Biochemist: The target is YlxR family protein from Chloroflexota bacterium: MNTRRRHVPQRSCIACKAKTAKRDLLRIVAKPDDGIAFDSGGKLSGRGAYLCVECAVKPLNIRKGRLEHTLRTKIADEEWQAVTAELIDYTAALSQVHTV
The starting antibody Fv, numbered sequentially along each chain, is: VH: QVQLQQSGAELVKPGASVKLSCKASGYTFTKYNMNWVRQRPEQGLEWIGWIDPKSGITQYNEKFKGKATLTTDTSSSTAYMQLSRLTSEDSAVYFCARNFGGLSMDYWGQGTLVTVSA VL: DIVMTQSPATLSVTPGDRVSLSCRASQSVDVYLHWYQQKSHESPRLLIKYIWTRMSGIPSRFSGSGSGSDFTLSINSVEPEDVGVYYCQNAFNNIMTFGAGTKLELK

Predicted complex (target, then binder):
Amino acid sequence: MNTRRRHVPQRSCIACKAKTAKRDLLRIVAKPDDGIAFDSGGKLSGRGAYLCVECAVKPLNIRKGRLEHTLRTKIADEEWQAVTAELIDYTAALSQVHTV
Amino acid sequence: QVQLQQSGAELVKPGASVKLSCKASGYTFTKYNMNWVRQRPEQGLEWIGWIDPKSGITQYNEKFKGKATLTTDTSSSTAYMQLSRLTSEDSAVYFCARNFGGLSMDYWGQGTLVTVSA
Amino acid sequence: DIVMTQSPATLSVTPGDRVSLSCRASQSVDVYLHWYQQKSHESPRLLIKYIWTRMSGIPSRFSGSGSGSDFTLSINSVEPEDVGVYYCQNAFNNIMTFGAGTKLELK
Repeated sequence: MNTRRRHVPQRSCIACKAKTAKRDLLRIVAKPDDGIAFDSGGKLSGRGAYLCVECAVKPLNIRKGRLEHTLRTKIADEEWQAVTAELIDYTAALSQVHTV
Repeated sequence: QVQLQQSGAELVKPGASVKLSCKASGYTFTKYNMNWVRQRPEQGLEWIGWIDPKSGITQYNEKFKGKATLTTDTSSSTAYMQLSRLTSEDSAVYFCARNFGGLSMDYWGQGTLVTVSA
Repeated sequence: DIVMTQSPATLSVTPGDRVSLSCRASQSVDVYLHWYQQKSHESPRLLIKYIWTRMSGIPSRFSGSGSGSDFTLSINSVEPEDVGVYYCQNAFNNIMTFGAGTKLELK
């Protein structure tokens, strides 16, 4: 008998390059007007980049230039700083307790 | 409003034990770790350890292993620290503080003074 | 173990001064560096988390900077109410350590 697997969209983490299910990744999006945002709901329009949780909680290991290249936009330091705080706090809320 | 209410001052003799309490209100107790921090007179802050109220998992500063024991009672939203074999070097103010992600301690109790005196 | 070194130990200032408080970690702590203020007879208060992120209600005259192991808390125009002791805190790898603190006092 035929067996079929459902297709699960996969993306690569921009930091560690591991492929995993898109739903398990954190999305950063380039906004149409300016800057970047953390897209927790997956609904914002724009070019996206994806991070796994393990990489998202160690932001200094993420190359800002690679993110800029993927998103086709310049990222101000203040924007990156705000997104890193959001990512860390979001992952802690999902797990109730987050330790590094 | 998040509030951490600590138990009152303790005057104890050397060699005794004491159990301090920290009652939490205004948030979901099991979502945040509870930390304990010591401040001896005229000195800085020393982290003692944290406890995860949901799992009971703890992490201690090595300096305080065997001295401090952290527990919680989730039904009363209360964290406890027992200090054993007290000496005069344990005389200090002891704070409880909750942390969120990244181990930042965003709310602190008012502190409990412990005085160890013969 | 990560050692946190704060300097100077004491800083005497006049209201309106721009000041910088130094904190150095013995190894990288990524962004897991937090700053606290403790006023006399009070509990510590979290000022800044993750090197740069001001907590709600903290005046904009406070800012944090640094990267990995070398950090600065800046106050761009000191107010008399800013008197107190400032602590940096490492939180990397589930280990918490505080610096010895910098006491900010009025001349």
Every structure and binding outcome discussed here is a model's computation, not a measurement. How does HC K31→N/LC D30→S/LC Y50→H compare with the starting design?

Structural biologist: The variant ranks far lower, so the start remains the current lead. In the lead, K31 in CDR-H1 only grazes target Q96 and V97. D30 in CDR-L1 packs against target K58 and L60, and its side chain hydrogen-bonds to the backbone of L60. Y50 in CDR-L2 packs against target A85 and I88 and hydrogen-bonds to D89. The model finds no dependable placement for the variant, so its new contacts can't be read. One plausible factor is that serine removes a negative charge beside target K58.

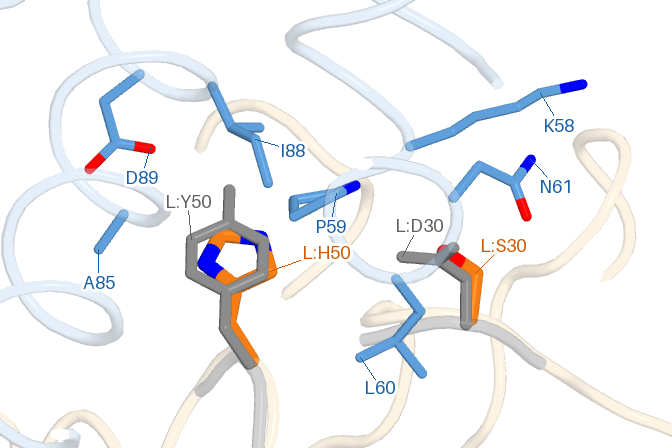
LC D30→S and Y50→H laid onto the earlier pose, with the old side chains gray, the new ones orange and target residues including K58, L60, I88 and D89 blue. Dashes in these pictures mark polar contacts in a single prediction; the text goes by what most predictions agree on, which may be fewer bonds.

Biochemist: What about LC V31→I/Y50→W/N94→A?

Structural biologist: By the model, this variant is far less likely to bind, and the current lead stays. V31, in CDR-L1, packs on target P59 and L60, while N94, in CDR-L3, makes only slight contact with T99 and V100. Again there is no reliable pose to compare. Tryptophan keeps an aromatic ring at position 50 but lacks tyrosine's hydroxyl, which may cost the hydrogen bond to target D89. The three substitutions can't be separated.

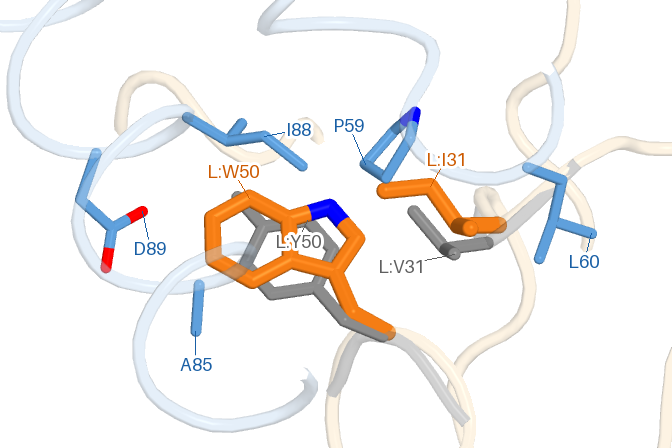
LC Y50→W and V31→I laid onto the earlier pose, near target P59, L60, A85, I88 and D89.

Biochemist: And LC Y32→F/Y50→F/T53→V?

Structural biologist: It drops far down the ranking; the lead is unchanged. Y32 in CDR-L1 packs on target V57 and I88, and its side chain hydrogen-bonds to the backbone of V57. T53 in CDR-L2 packs on A85. Both phenylalanines keep the ring and lose the hydroxyl, so the likely cost is two polar contacts, to V57 and D89. That remains an inference, because the variant's own pose is unresolved.

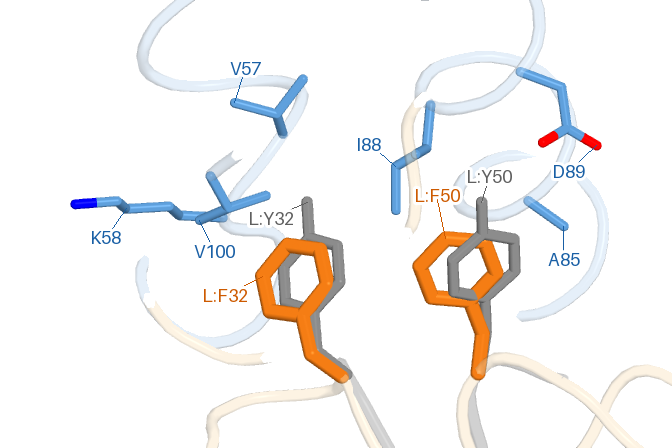
LC Y50→F and Y32→F laid onto the earlier pose, near target V57, A85, I88 and D89.

Biochemist: Next is HC F100→W/LC Y32→S/LC K49→R.

Structural biologist: The model again places the variant far below the lead, which is kept. F100 in CDR-H3 packs on target A92 and A93, and K49, a light-chain framework residue, forms a salt bridge with D89. Arginine preserves the positive charge, whereas serine gives up the bulk and aromatic ring of Y32, so the serine is a reasonable suspect. With no trustworthy pose, nothing here shows whether W100 helps or hurts.

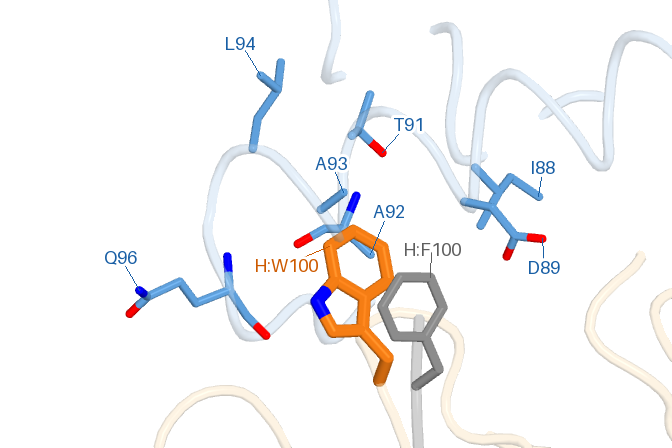
HC F100→W laid onto the earlier pose, near target D89, A92, A93 and Q96.

Biochemist: How does HC D52→E/G102→N do?

Structural biologist: It ranks higher and becomes the current lead. The contacts don't explain why. D52 in CDR-H2 grazes target V97, and E52 grazes H98 instead. G102 in CDR-H3 has no lasting contact, and N102 merely touches A92. Meanwhile F100 loses its packing on A92 and is left with light contact to A93 and Q96. Credit belongs to the pair, not to either substitution alone.

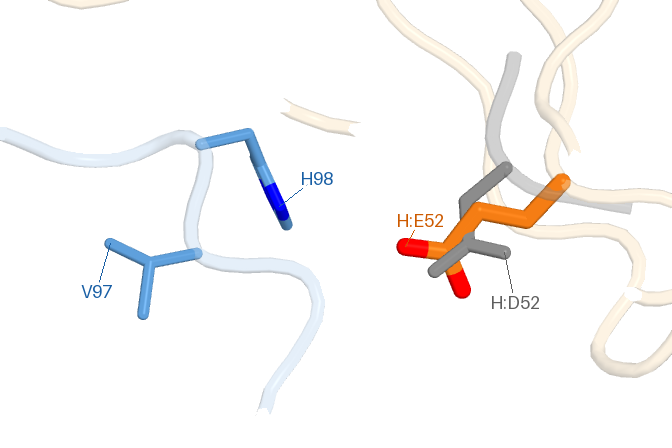
HC D52→E near target V97 and H98.

Biochemist: On that lead, what does HC F100→Y/LC M55→L do?

Structural biologist: The ranking hardly moves, so the pair is not carried forward. Y100 now packs on target D89, where F100 only skimmed A93 and Q96. M55, in CDR-L2, has no steady target contact, and neither does L55. Tyrosine appears to be tolerated at HC 100, but the added packing brings no predicted gain.

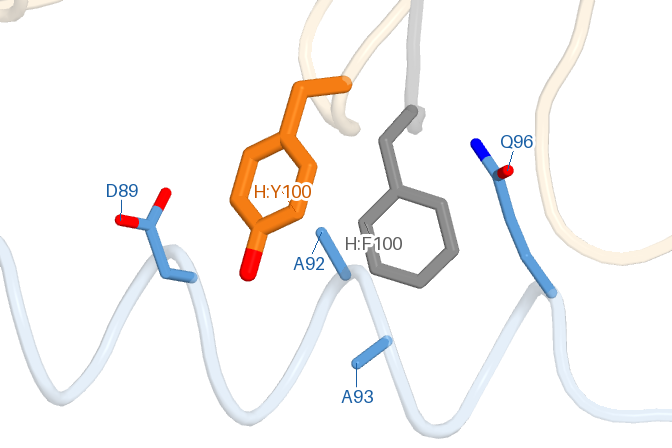
HC F100→Y near target D89, A92, A93 and Q96.

Biochemist: And HC F100→I/LC Y50→R?

Structural biologist: Far less likely to bind, by the model; the lead holds. This time the pose can be read. R50 forms a salt bridge with target D89 and packs on I88, but the packing that Y50 has on A85 and D89 is gone. I100 grazes Q96 and no longer touches A93. An opposite charge facing D89 evidently isn't enough here, perhaps because both substitutions remove an aromatic ring. Which one matters more is unknown.

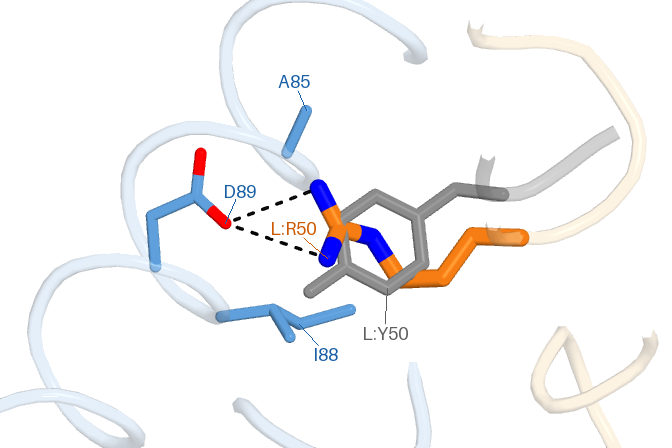
LC Y50→R near target A85, I88 and D89.

Biochemist: Consider HC F100→Y/HC N102→G/LC D30→Y.

Structural biologist: This one falls far below the current lead and is set aside. Y100 was roughly neutral alongside LC M55→L, so it is not the first suspect. G102 restores the starting residue and gives up only a light touch on target A92. D30→Y replaces a small acidic side chain beside target K58 with a large neutral one, which may be the costlier change. The model offers no firm pose to test that.

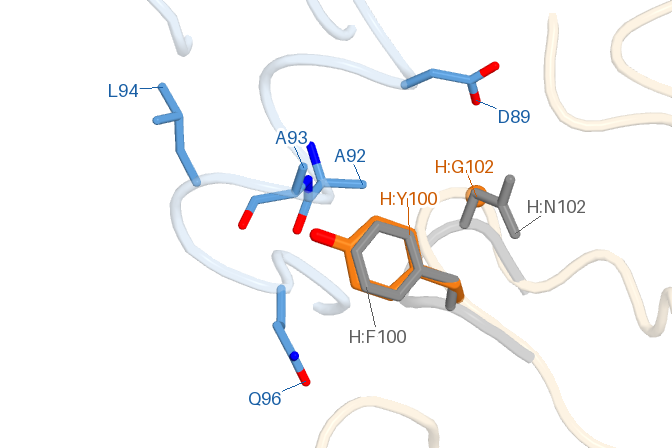
HC F100→Y and N102→G laid onto the earlier pose, near target D89, A92, A93 and Q96.

Biochemist: What of LC Y32→M/K49→H/W52→D?

Structural biologist: The prediction is much worse, and the lead stays put. All three lead residues are engaged: Y32 with target V57 and I88, K49 with D89 through a salt bridge, and W52 in CDR-L2 with Q81 through packing. Methionine has neither the ring nor the hydroxyl of Y32, and aspartate replaces a large aromatic surface with a small charged one. Any of these losses could contribute, but the variant's contacts are unresolved.

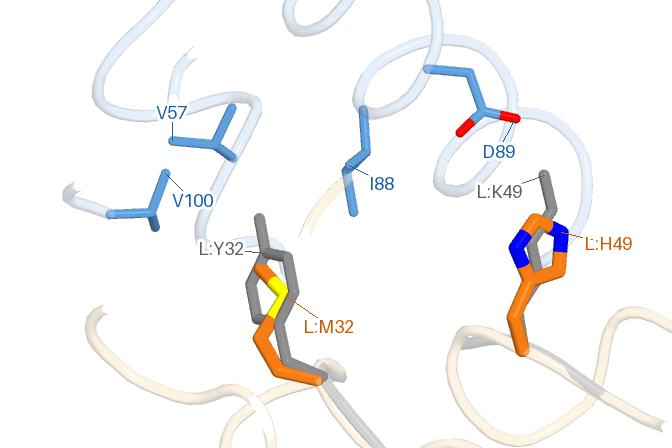
LC Y32→M and K49→H laid onto the earlier pose, near target V57, I88, D89 and V100.

Biochemist: Then HC G101→D/LC D30→T/LC Y50→H?

Structural biologist: It ranks far lower, leaving the lead as it was. G101 in CDR-H3 only brushes target A92 and H98. Threonine, like serine and tyrosine before it, removes the negative charge of D30 near target K58, and histidine replaces the phenol of Y50. Those light-chain losses offer a plausible reason, though D101 also adds a charge, and the model settles on no clear pose.

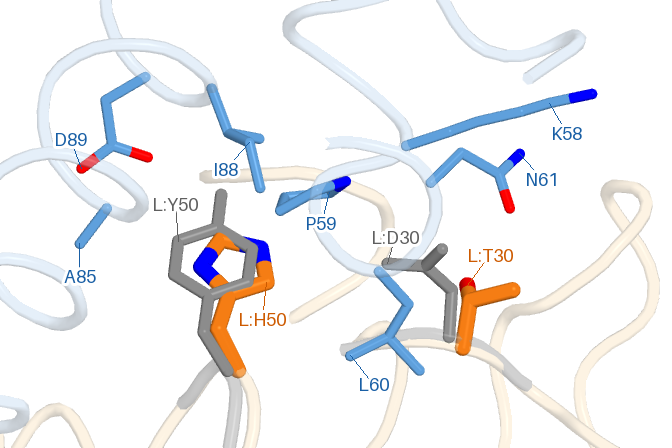
LC Y50→H and D30→T laid onto the earlier pose, near target K58, L60, I88 and D89.

Biochemist: How about HC W50→Q/N102→Y?

Structural biologist: Less likely to bind, by the model, though the drop is smaller than many of the others. The lead is kept. Position 50 in CDR-H2 has no steady target contact before or after. Y102, however, packs on target F38, D39, S40 and Y90, and the whole binder takes a different pose. A large aromatic side chain at 102 may favor that other surface, but the pair can't be untangled.

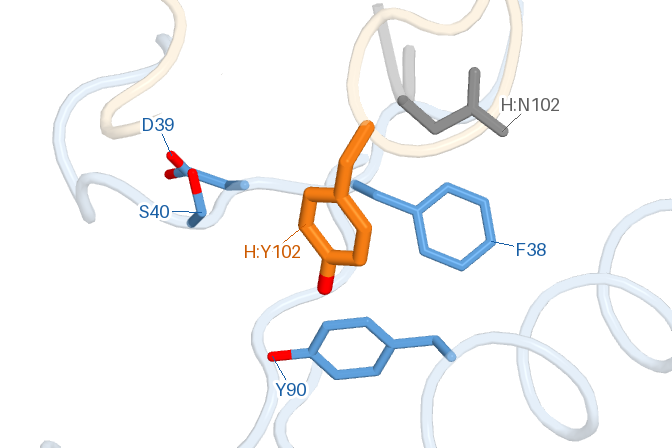
HC N102→Y, with the old binder laid onto the new pose, near target F38, D39, S40 and Y90.

Biochemist: And HC S55→N/HC N102→P/LC V29→I?

Structural biologist: This variant ranks higher and is the new current lead. The visible change is at HC 102: N102 only touches target A92, while P102 packs on I88 and V100. Proline's nonpolar side chain plausibly suits those two hydrophobic residues. Position 55 in CDR-H2 and position 29 in CDR-L1 have no steady target contact with either residue, so their share of the gain, if any, is unclear.

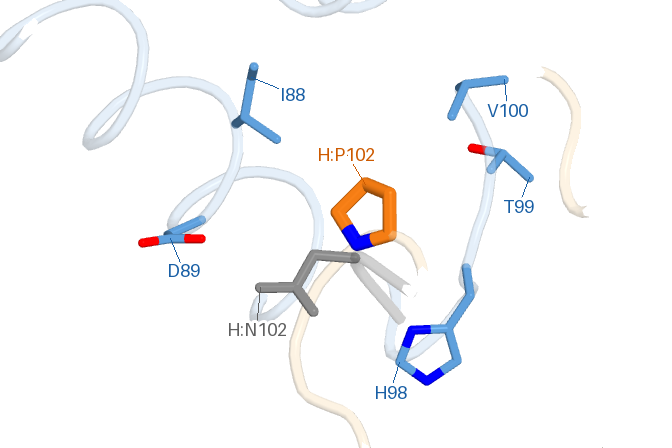
HC N102→P near target I88, D89, H98, T99 and V100.

Biochemist: From there, HC F100→W/LC I51→M/LC M96→S?

Structural biologist: It moves up again and takes over as the current lead. F100 packs on target D89 in the previous lead. W100 packs on both D89 and A93, and its side chain hydrogen-bonds to the backbone of D89, a polar contact phenylalanine's side chain cannot make. In CDR-L2, M51 lightly touches L60, and the unchanged W52 gains packing there. S96 in CDR-L3 makes no steady contact. W100 is a plausible contributor, not a proven one.

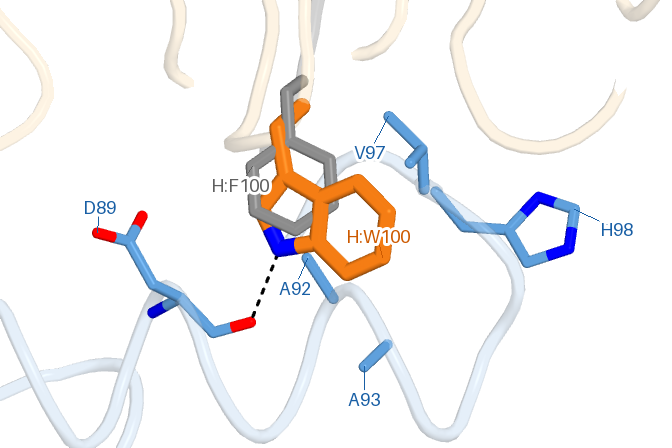
HC F100→W near target D89, A92, A93, V97 and H98.

Biochemist: What does LC Y32→N/K49→R/F92→Y do to that lead?

Structural biologist: The predicted loss is large, so the lead is retained. R49 still forms the salt bridge with target D89. N32, though, only skims V57 and I88, losing the hydrogen bond to V57's backbone and the packing on V100. F92 in CDR-L3 packs on V100, but Y92 has no steady contact. The pose shifts, and HC W100 loses its contacts with D89 and A93. New contacts from HC P102 to A92 and from LC T53 to the backbone of Q81 don't compensate. Asparagine's lack of an aromatic ring may be part of the problem.

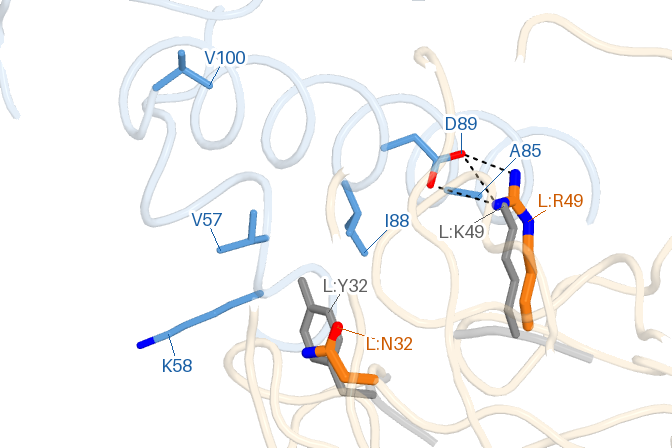
LC Y32→N and K49→R near target V57, I88, D89 and V100.

Biochemist: And HC G101→N/LC D30→P/LC N93→V?

Structural biologist: Far lower in the ranking, with the lead unchanged. G101 grazes target D89 and A92, and N93 in CDR-L3 grazes V100. D30 does more, packing on K58 and L60 and hydrogen-bonding to L60's backbone. Proline has no polar side chain to replace that bond and no charge to offer K58, a likely handicap. The variant's pose is too uncertain to confirm it.

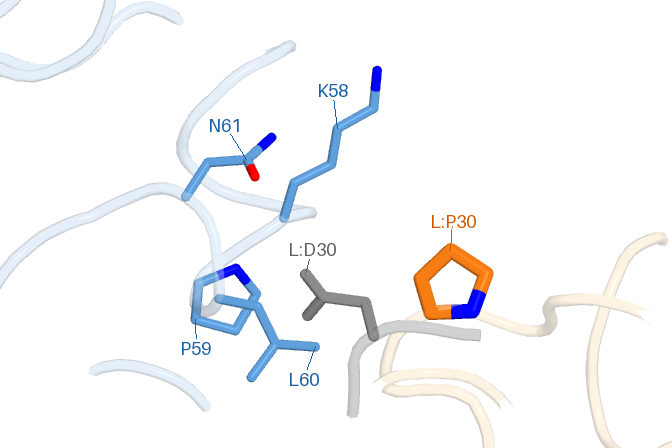
LC D30→P near target K58, P59, L60 and N61.

Biochemist: How does HC W100→Y/HC M105→L/LC L33→V compare?

Structural biologist: It comes out level with the lead, so the substitutions are not adopted. Y100 still packs on target D89 and A93. It loses the side-chain hydrogen bond to D89's backbone, while its own backbone hydrogen-bonds to Q96. That exchange may explain the near tie. Positions 105 in CDR-H3 and 33 in CDR-L1 have no steady target contact before or after.

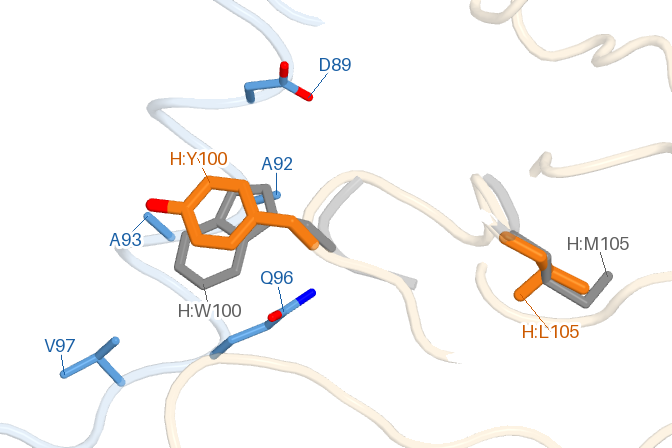
HC W100→Y and M105→L near target D89, A92, A93, Q96 and V97.

Biochemist: Which design is best overall, and how does it differ from the start?

Structural biologist: The lead containing HC W100 and P102 is best, and it ranks far above the start. It carries HC D52→E/S55→N/F100→W/G102→P and LC V29→I/I51→M/M96→S.
Its sequence is: VH: QVQLQQSGAELVKPGASVKLSCKASGYTFTKYNMNWVRQRPEQGLEWIGWIEPKNGITQYNEKFKGKATLTTDTSSSTAYMQLSRLTSEDSAVYFCARNWGPLSMDYWGQGTLVTVSA VL: DIVMTQSPATLSVTPGDRVSLSCRASQSIDVYLHWYQQKSHESPRLLIKYMWTRMSGIPSRFSGSGSGSDFTLSINSVEPEDVGVYYCQNAFNNISTFGAGTKLELK

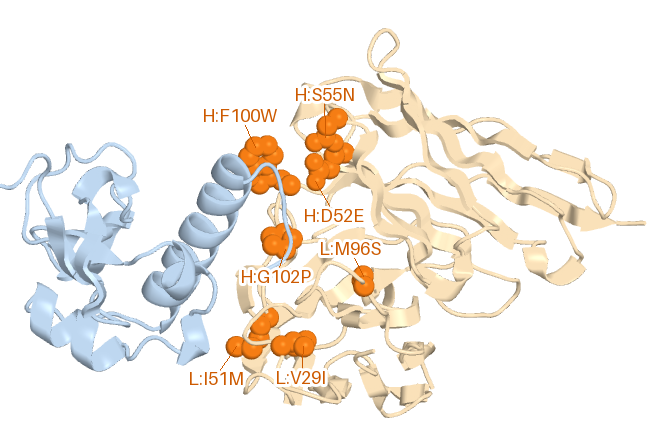
The whole final complex, with the target pale blue, the binder pale orange and the side chains that differ from the start shown as orange spheres.

Biochemist: What does this target want from a binder?

Structural biologist: The predictions favor a light chain that holds most of the interface. At LC 50 they favor tyrosine, which packs on target A85, I88 and D89 and hydrogen-bonds to D89; histidine, tryptophan, phenylalanine and arginine all appear in variants that rank far lower. Tyrosine is also favored at LC 32, against V57, I88 and V100. LC D30 suits K58 and L60, and every replacement tried there accompanies a large loss. Since all these substitutions came in groups, the evidence is consistent rather than conclusive.

LC K49 pairs with D89, but keeping that salt bridge with arginine doesn't rescue a variant that also loses Y32. Hydrophobic V31 and F92 sit against P59/L60 and V100, and W52 against L60 and Q81.

Biochemist: And the heavy chain?

Structural biologist: At HC 100, the model favors an aromatic side chain: tryptophan is in the best design, tyrosine roughly ties in two settings, and isoleucine appears only in a much weaker variant. At HC 102, compact, nonpolar proline looks suited to I88, whereas tyrosine accompanies a move to another surface. The predictions advise against stripping the ring or hydroxyl from LC Y32 and Y50, or the charge from LC D30. Whether any of these designs really binds is still unknown.